# Reading mutations in a minibinder against a CID domain-containing protein

The target is a CID domain-containing protein from Entamoeba.

Target sequence: MSTTNDPNQFDMKLVNALIDISHGPEMVGCKSLEVIIDLVYQYPNSIETLIFRVEQFIDAAPPAYLLAGLYLIDSLIRYLSDENAITVEQRLTSKLSEIIRRICNTPLTTREKARTLLEHWQRHKTFGDELIESCINILRRSEIPNDINAIKIKTNVILLTQLPSDWNEYRIKEYANEVTQVLRVSTKSERHFAFIATPTRSDAEKLKEVLQRRVAETKGHIIPKVVWGTEYWMKSFKFEDEEGICTISKDKIPPDIIVNEQDGTYTVQRPNDMRMSIRMSREEPYNSRRYMPRPRSRESVSQRERSESRG

Starting binder sequence: SRDNDEDAIYKKVLEKLLKEARQFLKLMISFFANAKKSNGELRALLTKKMKETREKIAWYEKNIQELKEDLAQ

Modelled complex:
């Protein structure tokens, strides 16, 4: 009854797992690598099909997924028999430099992870030393020196794309407020998008994760996507959309944006709470104030800042 | 204006998604070209994925074009 020798079943399961990797940098991608390794164990006579499909994936996959392909190669080299691991290594030797050149066009964190993997291979003598050193140098030369006056800022804005018509502003606010405080929602139902701004990057990260699960429940062939969006003042600057990071000159940041330069986070200073000339007698100027008009029962202590936020 | 800024940001996001969908379609076509006729499950999986991806591409192309026209005004 075992299907462990069925090459058609192996090929179907393998391609399905490679498709799952191609859906992006979600945690599903890590599980898909484990599925592929288990398939190799279950179908020991399918090594040629495995190598063929992995090469197809590497040759044709979007650059964003090449790192997952490299991680798969690394896993195969570790888990396959010595003969098969050598075969994988040999087949990829001629392709590795081009794969790395394609990774130069990916976000910084992806490039850093690829460099870490290459350094790991160098230490363990996976692939030839000259080849690996050449690949590491390709990554180094692709880095452009940063503008000394620029900083990296993590956006607090989420963009919902490809929204179905039943995701109107009311529903979006309802879902988001179950998770975190929301500063604003901007949506155009006829354009199928919504921008959601949160007070902090940590709030946006929580919300993005929850909304991703929520949109996955949507039926139909067009599945909504939850991505990082930008503030208006980020518009003209480089934006790493997978990380939600904007590289911006410090003097172009609006004065009401308070930036923590060590971690790249920001908050928006409300006009006029504490900022009205620092010596005014009342406590309600531009500076952040703690008062709320009416506390909520369960959150009254932690919501003192919201109480003060009357607007 | 904020409306124009949001439309432009969204258009740029859709353009990236379109590029990725086109690359994914190329991958699915290459997988299908080497799927044996005897492997009906694999061929059915890939036919479904290619259809879904073509529908996404059409949706992106339509919406990008509409945004382009709006921003030109």

All structures and binding changes here are computed predictions, not experimental observations.

## 1. Positions 13 and 17

The binder receives proline in place of Val13 and asparagine in place of Leu17, both in helix 1. The old side chains rest on target Leu159 and Lys225, respectively.

Predicted binding is on par with the incumbent, the best design so far, so the starting sequence stays. Neither new residue holds a steady contact. Proline usually disturbs a helix, and the contacts do not explain why it is tolerated.

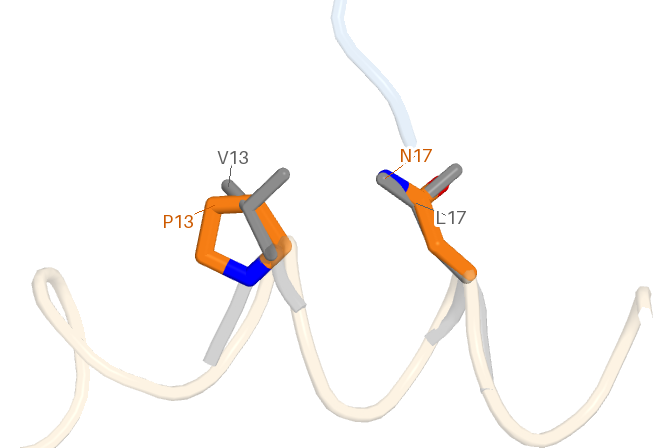
Proline in place of Val13 and asparagine in place of Leu17, with old side chains gray and new ones orange; target residues, blue in close-ups, are too distant to appear here. Throughout, dashed lines are the polar contacts of just the one model drawn; a bond that most other predictions lack is treated as absent in the text.

## 2. Positions 27 and 46

This mutant has serine in place of Leu27 in helix 1 and methionine in place of Leu46 in helix 2. Leu27 lies against target Phe57 and Ala60, while Leu46 grazes target Val15 and Ile19.

The change is predicted to hurt binding severely. No reliable bound arrangement emerges. Small, polar serine plausibly leaves a hydrophobic patch uncovered, although methionine may share the blame.

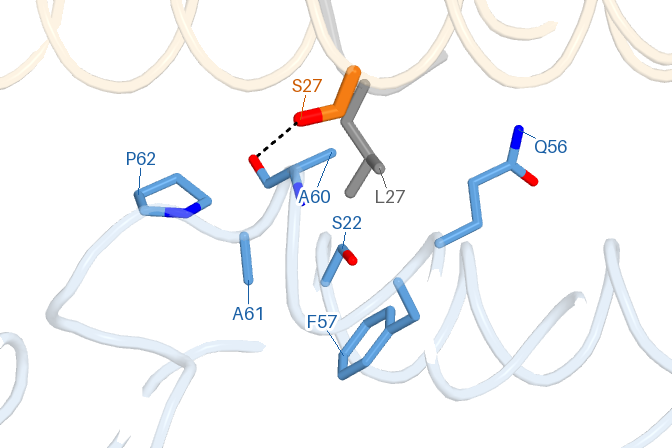
Serine in place of Leu27, near target Phe57, Ala60 and Ala61.

## 3. Positions 7 and 55

Here we have asparagine in place of Asp7 in helix 1 and arginine in place of Glu55 in helix 2. Asp7 forms a salt bridge with target Lys188, and Glu55 brushes target His221 and Ile222.

Computed binding strength persists, and the incumbent stays. Asn7 hydrogen-bonds to target Lys188, while Arg55 leans on target His221 and hydrogen-bonds to it. These contacts may offset the lost bridge, or the bridge may contribute little.

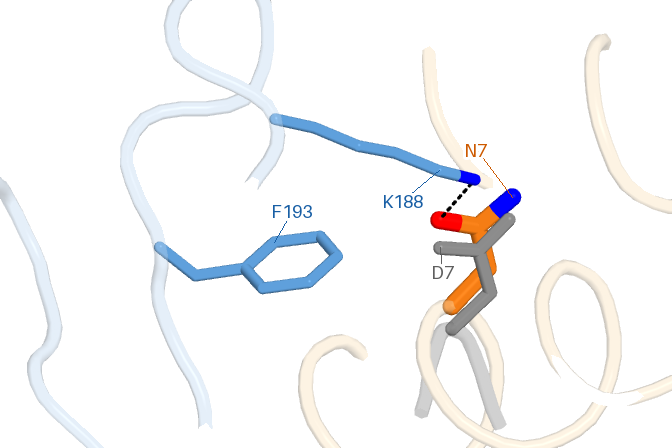
Asparagine in place of Asp7, beside target Lys188 and Phe193.

## 4. Positions 27 and 42

The mutations are isoleucine in place of Leu27 and tryptophan in place of Leu42. Leu27 covers target Phe57 and Ala60; Leu42, in helix 2, meets target Asp11, Met12 and Val15.

Modelled association is strongly disfavored relative to the incumbent. The binder cannot be placed with confidence. Isoleucine branches nearer the backbone and tryptophan is much bulkier, so either could spoil a close fit despite being hydrophobic.

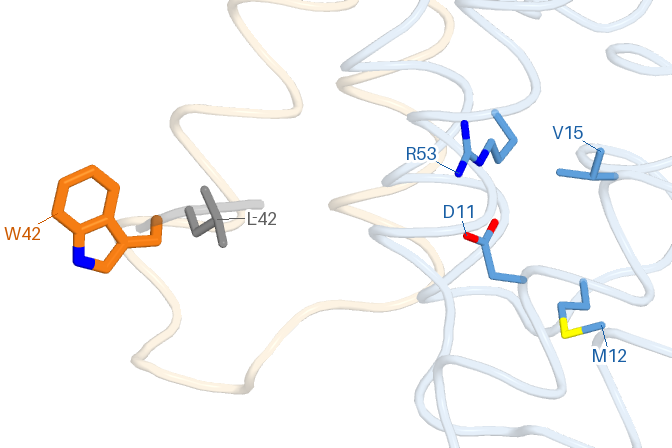
Tryptophan in place of Leu42, with target Asp11, Met12, Val15 and Arg53.

## 5. Positions 30 and 46

Consider tyrosine in place of Ser30 and phenylalanine in place of Leu46. Ser30, in helix 1, makes a backbone hydrogen bond to target Gln56; Leu46 only skims target Val15 and Ile19.

The mutant is predicted to underperform the incumbent by a wide margin. Tyr30 meets target Gln56 and Ala60, and Phe46 meets target Val15, but contacts with target Arg53, Asn8 and Asn16 are lost elsewhere. One or both rings may wedge neighboring surfaces apart.

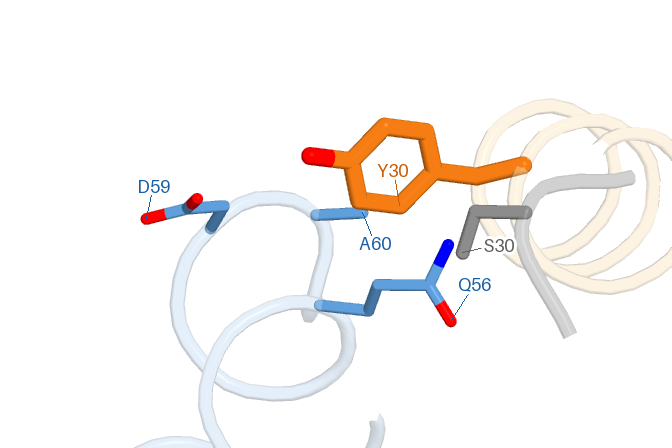
Tyrosine in place of Ser30, near target Gln56, Asp59 and Ala60.

## 6. Positions 35 and 59

This mutant carries glutamate in place of Ala35 and glutamine in place of Trp59. Ala35, in the loop, just reaches target Arg53; Trp59, in helix 2, lies across target Gln162, His192 and Ile222.

It is expected to bind worse than the incumbent. Glu35 forms no salt bridge with target Arg53, and Gln59 has no steady partner. Binder Asn34 and Ser38 also lose hydrogen bonds, so a disturbed loop could matter as much as the missing ring.

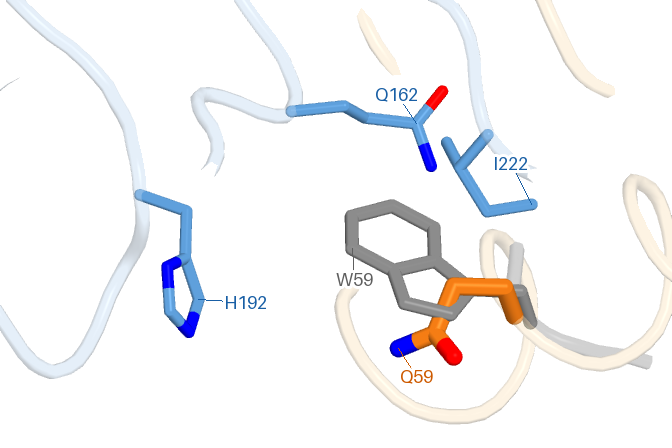
Glutamine in place of Trp59, with target Gln162, His192 and Ile222.

## 7. Positions 16 and 24

Helix 1 takes methionine in place of Lys16 and valine in place of Phe24. Lys16 forms a salt bridge with target Asp241, and Phe24 rests on target Ile19 and Ser22.

Predicted binding is level with the incumbent, which stays. Met16 still touches target Asp241 without pairing charges, and Val24 makes only glancing contacts. New packing elsewhere, including binder Phe31 on target Ile19, may compensate.

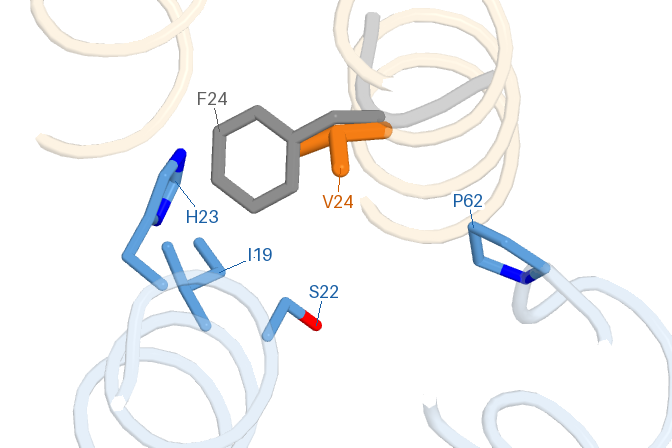
Valine in place of Phe24, near target Ile19, Ser22, His23 and Pro62.

## 8. Positions 24 and 56

Now take methionine in place of Phe24 and glutamine in place of Lys56. Phe24 contacts target Ile19 and Ser22; Lys56, in helix 2, lies along target Ile222.

The change is computed to be neutral and is not kept. Met24 settles on target Pro62, while Gln56 makes only faint contacts. Both mutations may be harmless, or their effects may cancel.

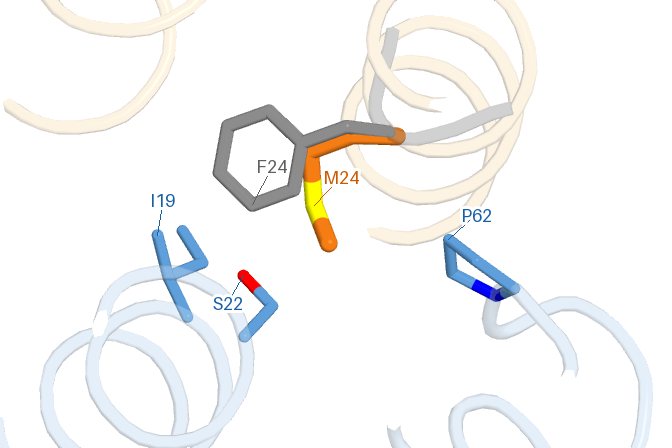
Methionine in place of Phe24, beside target Ile19, Ser22 and Pro62.

## 9. Positions 30 and 34

The mutations are isoleucine in place of Ser30 and glycine in place of Asn34. Both old residues hydrogen-bond to target Gln56. Asn34, ending helix 1, also touches target Phe52 and makes a backbone hydrogen bond to target Arg53.

Predicted binding strength grows, and this mutant becomes the incumbent. Ile30 keeps the backbone bond to target Gln56 and adds packing against it; Gly34 retains only the backbone bond to target Arg53. Moderate nonpolar bulk may suit position 30 better than a ring, though neither mutation is tested alone.

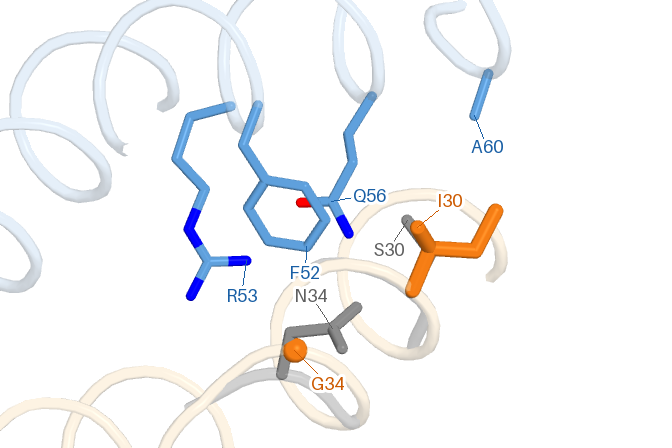
Glycine in place of Asn34 and isoleucine in place of Ser30, with target Phe52, Arg53, Gln56 and Ala60.

## 10. Positions 59 and 66

Helix 2 receives phenylalanine in place of Trp59 and methionine in place of Glu66. Trp59 covers target Gln162, His192 and Ile222; Glu66 pairs with target Arg191.

Modelled association is on par with the incumbent, which stays. Phe59 keeps target Gln162 and His192, while Met66 gives up the salt bridge. Neither the larger ring nor that charge pair appears essential.

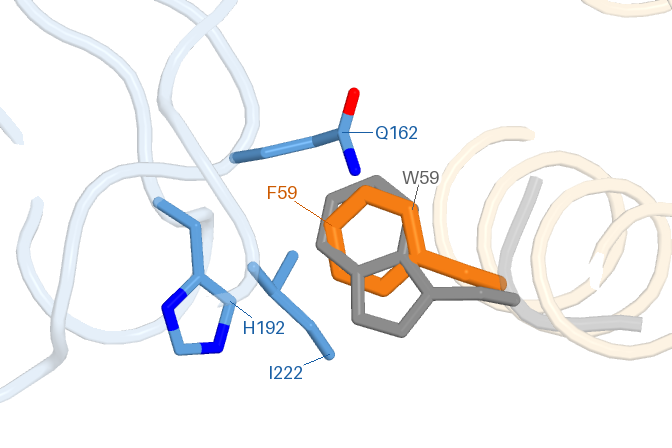
Phenylalanine in place of Trp59, near target Gln162, His192 and Ile222.

## 11. Positions 24 and 34

This mutant has methionine in place of Phe24 and serine in place of Gly34. In the incumbent, Phe24 leans on target His23, and Gly34 has its backbone bond to target Arg53.

It is predicted to outperform the incumbent and replaces it. Met24 reaches target Ile19, Pro62 and Tyr65. Ser34 touches target Phe52 and hydrogen-bonds to target Arg53 and Gln56. Methionine brings no net gain in mutant 8, which hints that serine's hydroxyl matters, but the background and partner mutation differ.

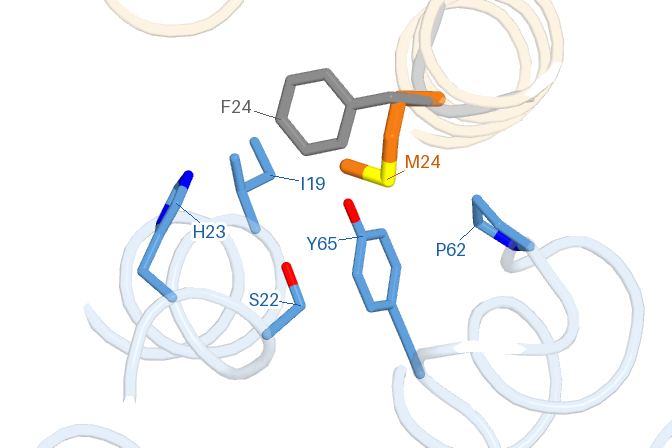
Methionine in place of Phe24, with target Ile19, His23, Pro62 and Tyr65.

## 12. Positions 55 and 59

Consider methionine in place of Glu55 and asparagine in place of Trp59. Glu55 now touches and hydrogen-bonds to target His221; Trp59 still spans target Gln162, His192 and Ile222.

The mutant is expected to bind like the incumbent and is set aside. Met55 stays against target His221, while Asn59 finds no lasting contact. The ring seems dispensable here, which casts suspicion on Glu35 in mutant 6.

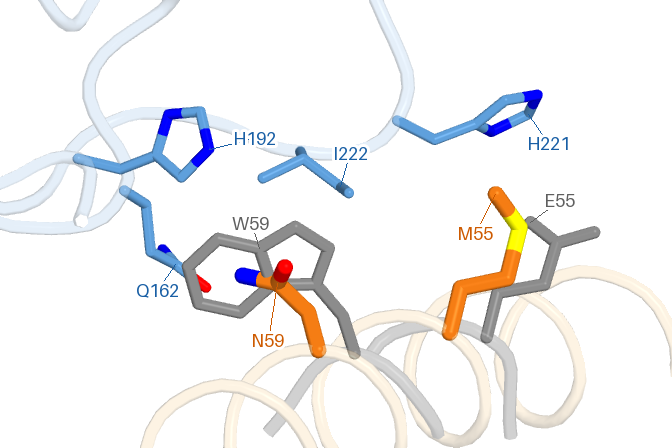
Asparagine in place of Trp59 and methionine in place of Glu55, near target Gln162, His192, His221 and Ile222.

## 13. Positions 7 and 17

Here we have lysine in place of Asp7 and asparagine in place of Leu17. Asp7 pairs with target Lys188, and Leu17 rests on target Lys225.

Predicted binding is tighter, making this the incumbent. Lys7 lies against target Phe193, and Asn17 hydrogen-bonds to target Gln162, although packing on target Leu159 and Asp241 is lost. Lysine's long hydrocarbon stem may suit the aromatic ring, and the amide pairing may also help; their shares are unresolved.

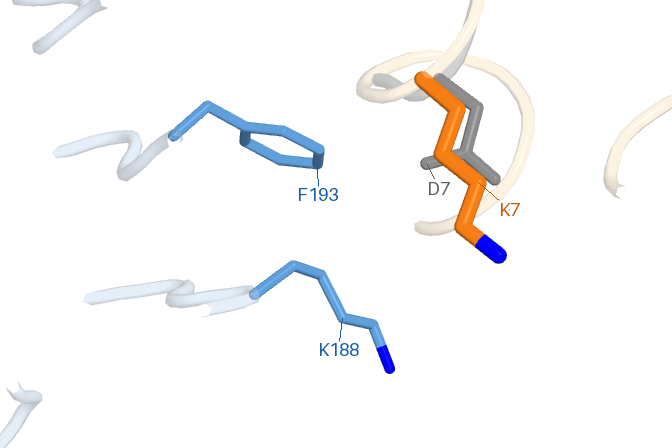
Lysine in place of Asp7, beside target Lys188 and Phe193.

## 14. Positions 5 and 39

The mutations are glutamate in place of Asp5 and phenylalanine in place of Asn39. Asp5, in helix 1, forms a salt bridge with target Lys235. Asn39, in the loop, touches target Asn8 and hydrogen-bonds to its backbone.

The change is predicted to hurt binding greatly. Glu5 preserves the bridge. Phe39 meets target Asn8 and Met12 but loses the hydrogen bond, and binder Ser38 and Phe31 lose hydrogen bonds too. Disruption of the polar loop is the likelier cause.

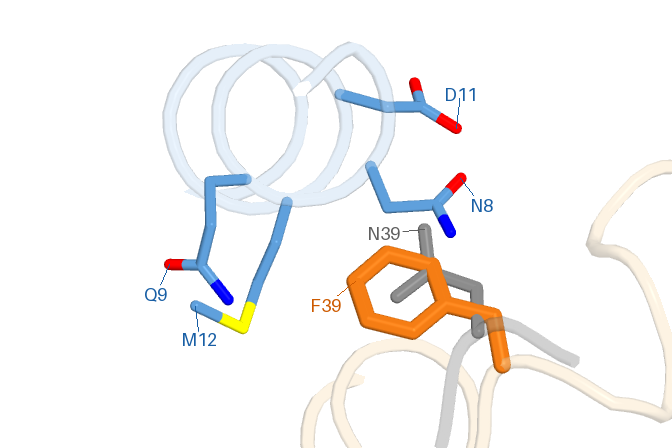
Phenylalanine in place of Asn39, with target Asn8, Gln9, Asp11 and Met12.

## 15. Positions 38 and 56

This mutant carries valine in place of Ser38 and leucine in place of Lys56. Ser38, in the loop, hydrogen-bonds to target Asn8. Lys56 lies against target His221 and Ile222, with a backbone hydrogen bond to the histidine.

Computed binding strength shrinks. Val38 merely grazes target Asn8, as Leu56 does target Ile222. Since glutamine is tolerated at position 56 in mutant 8, the missing serine hydroxyl is the stronger suspect.

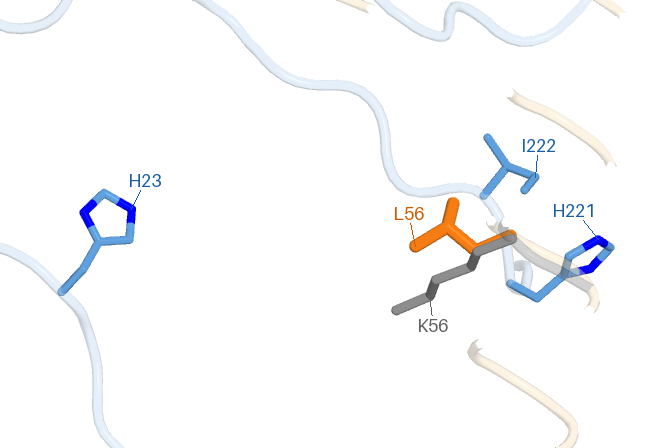
Leucine in place of Lys56, near target His23, His221 and Ile222.

## The resulting design and what the target wants

Mutant 13 is the overall best, with far better predicted binding than the start. It carries lysine in place of Asp7, asparagine in place of Leu17, methionine in place of Phe24, isoleucine in place of Ser30 and serine in place of Asn34.

Final binder sequence: SRDNDEKAIYKKVLEKNLKEARQMLKLMIIFFASAKKSNGELRALLTKKMKETREKIAWYEKNIQELKEDLAQ

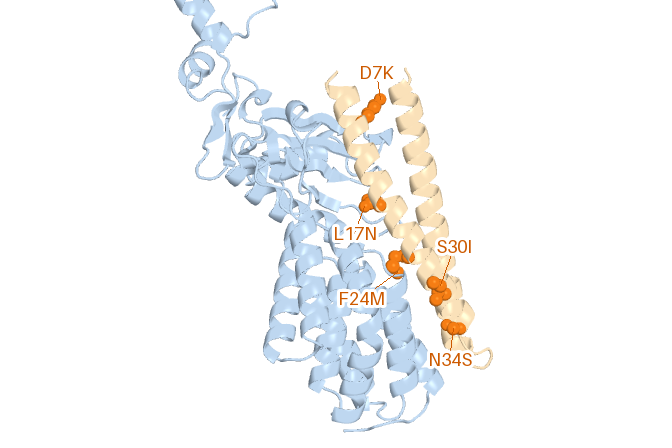
The whole final complex, with the target pale blue, the binder pale orange and side chains that differ from the start as orange spheres.

The predictions favor a closely fitted hydrophobic center: binder Leu27 on target Phe57 and Ala60, binder Leu42 on target Met12 and Val15, and medium-sized nonpolar side chains at positions 24, 30 and 46. Beside it, they favor small polar residues, with binder Ser34 hydrogen-bonding to target Arg53 and Gln56, and binder Ser38 and Asn39 to target Asn8.

Farther away, binder Lys7 and Asn17 are favored together, meeting target Phe193 and Gln162. The binder's aromatic Tyr10 and Phe31 make broad contacts, though no mutant tests them, while positions 16, 55 and 66 appear tolerant.

Because the mutations come in pairs, individual warnings remain inferences. The predictions argue against reshaping Leu27, adding large rings at positions 30, 42 or 46, placing glutamate at 35, and trading the loop's hydrogen bonds for hydrophobic bulk.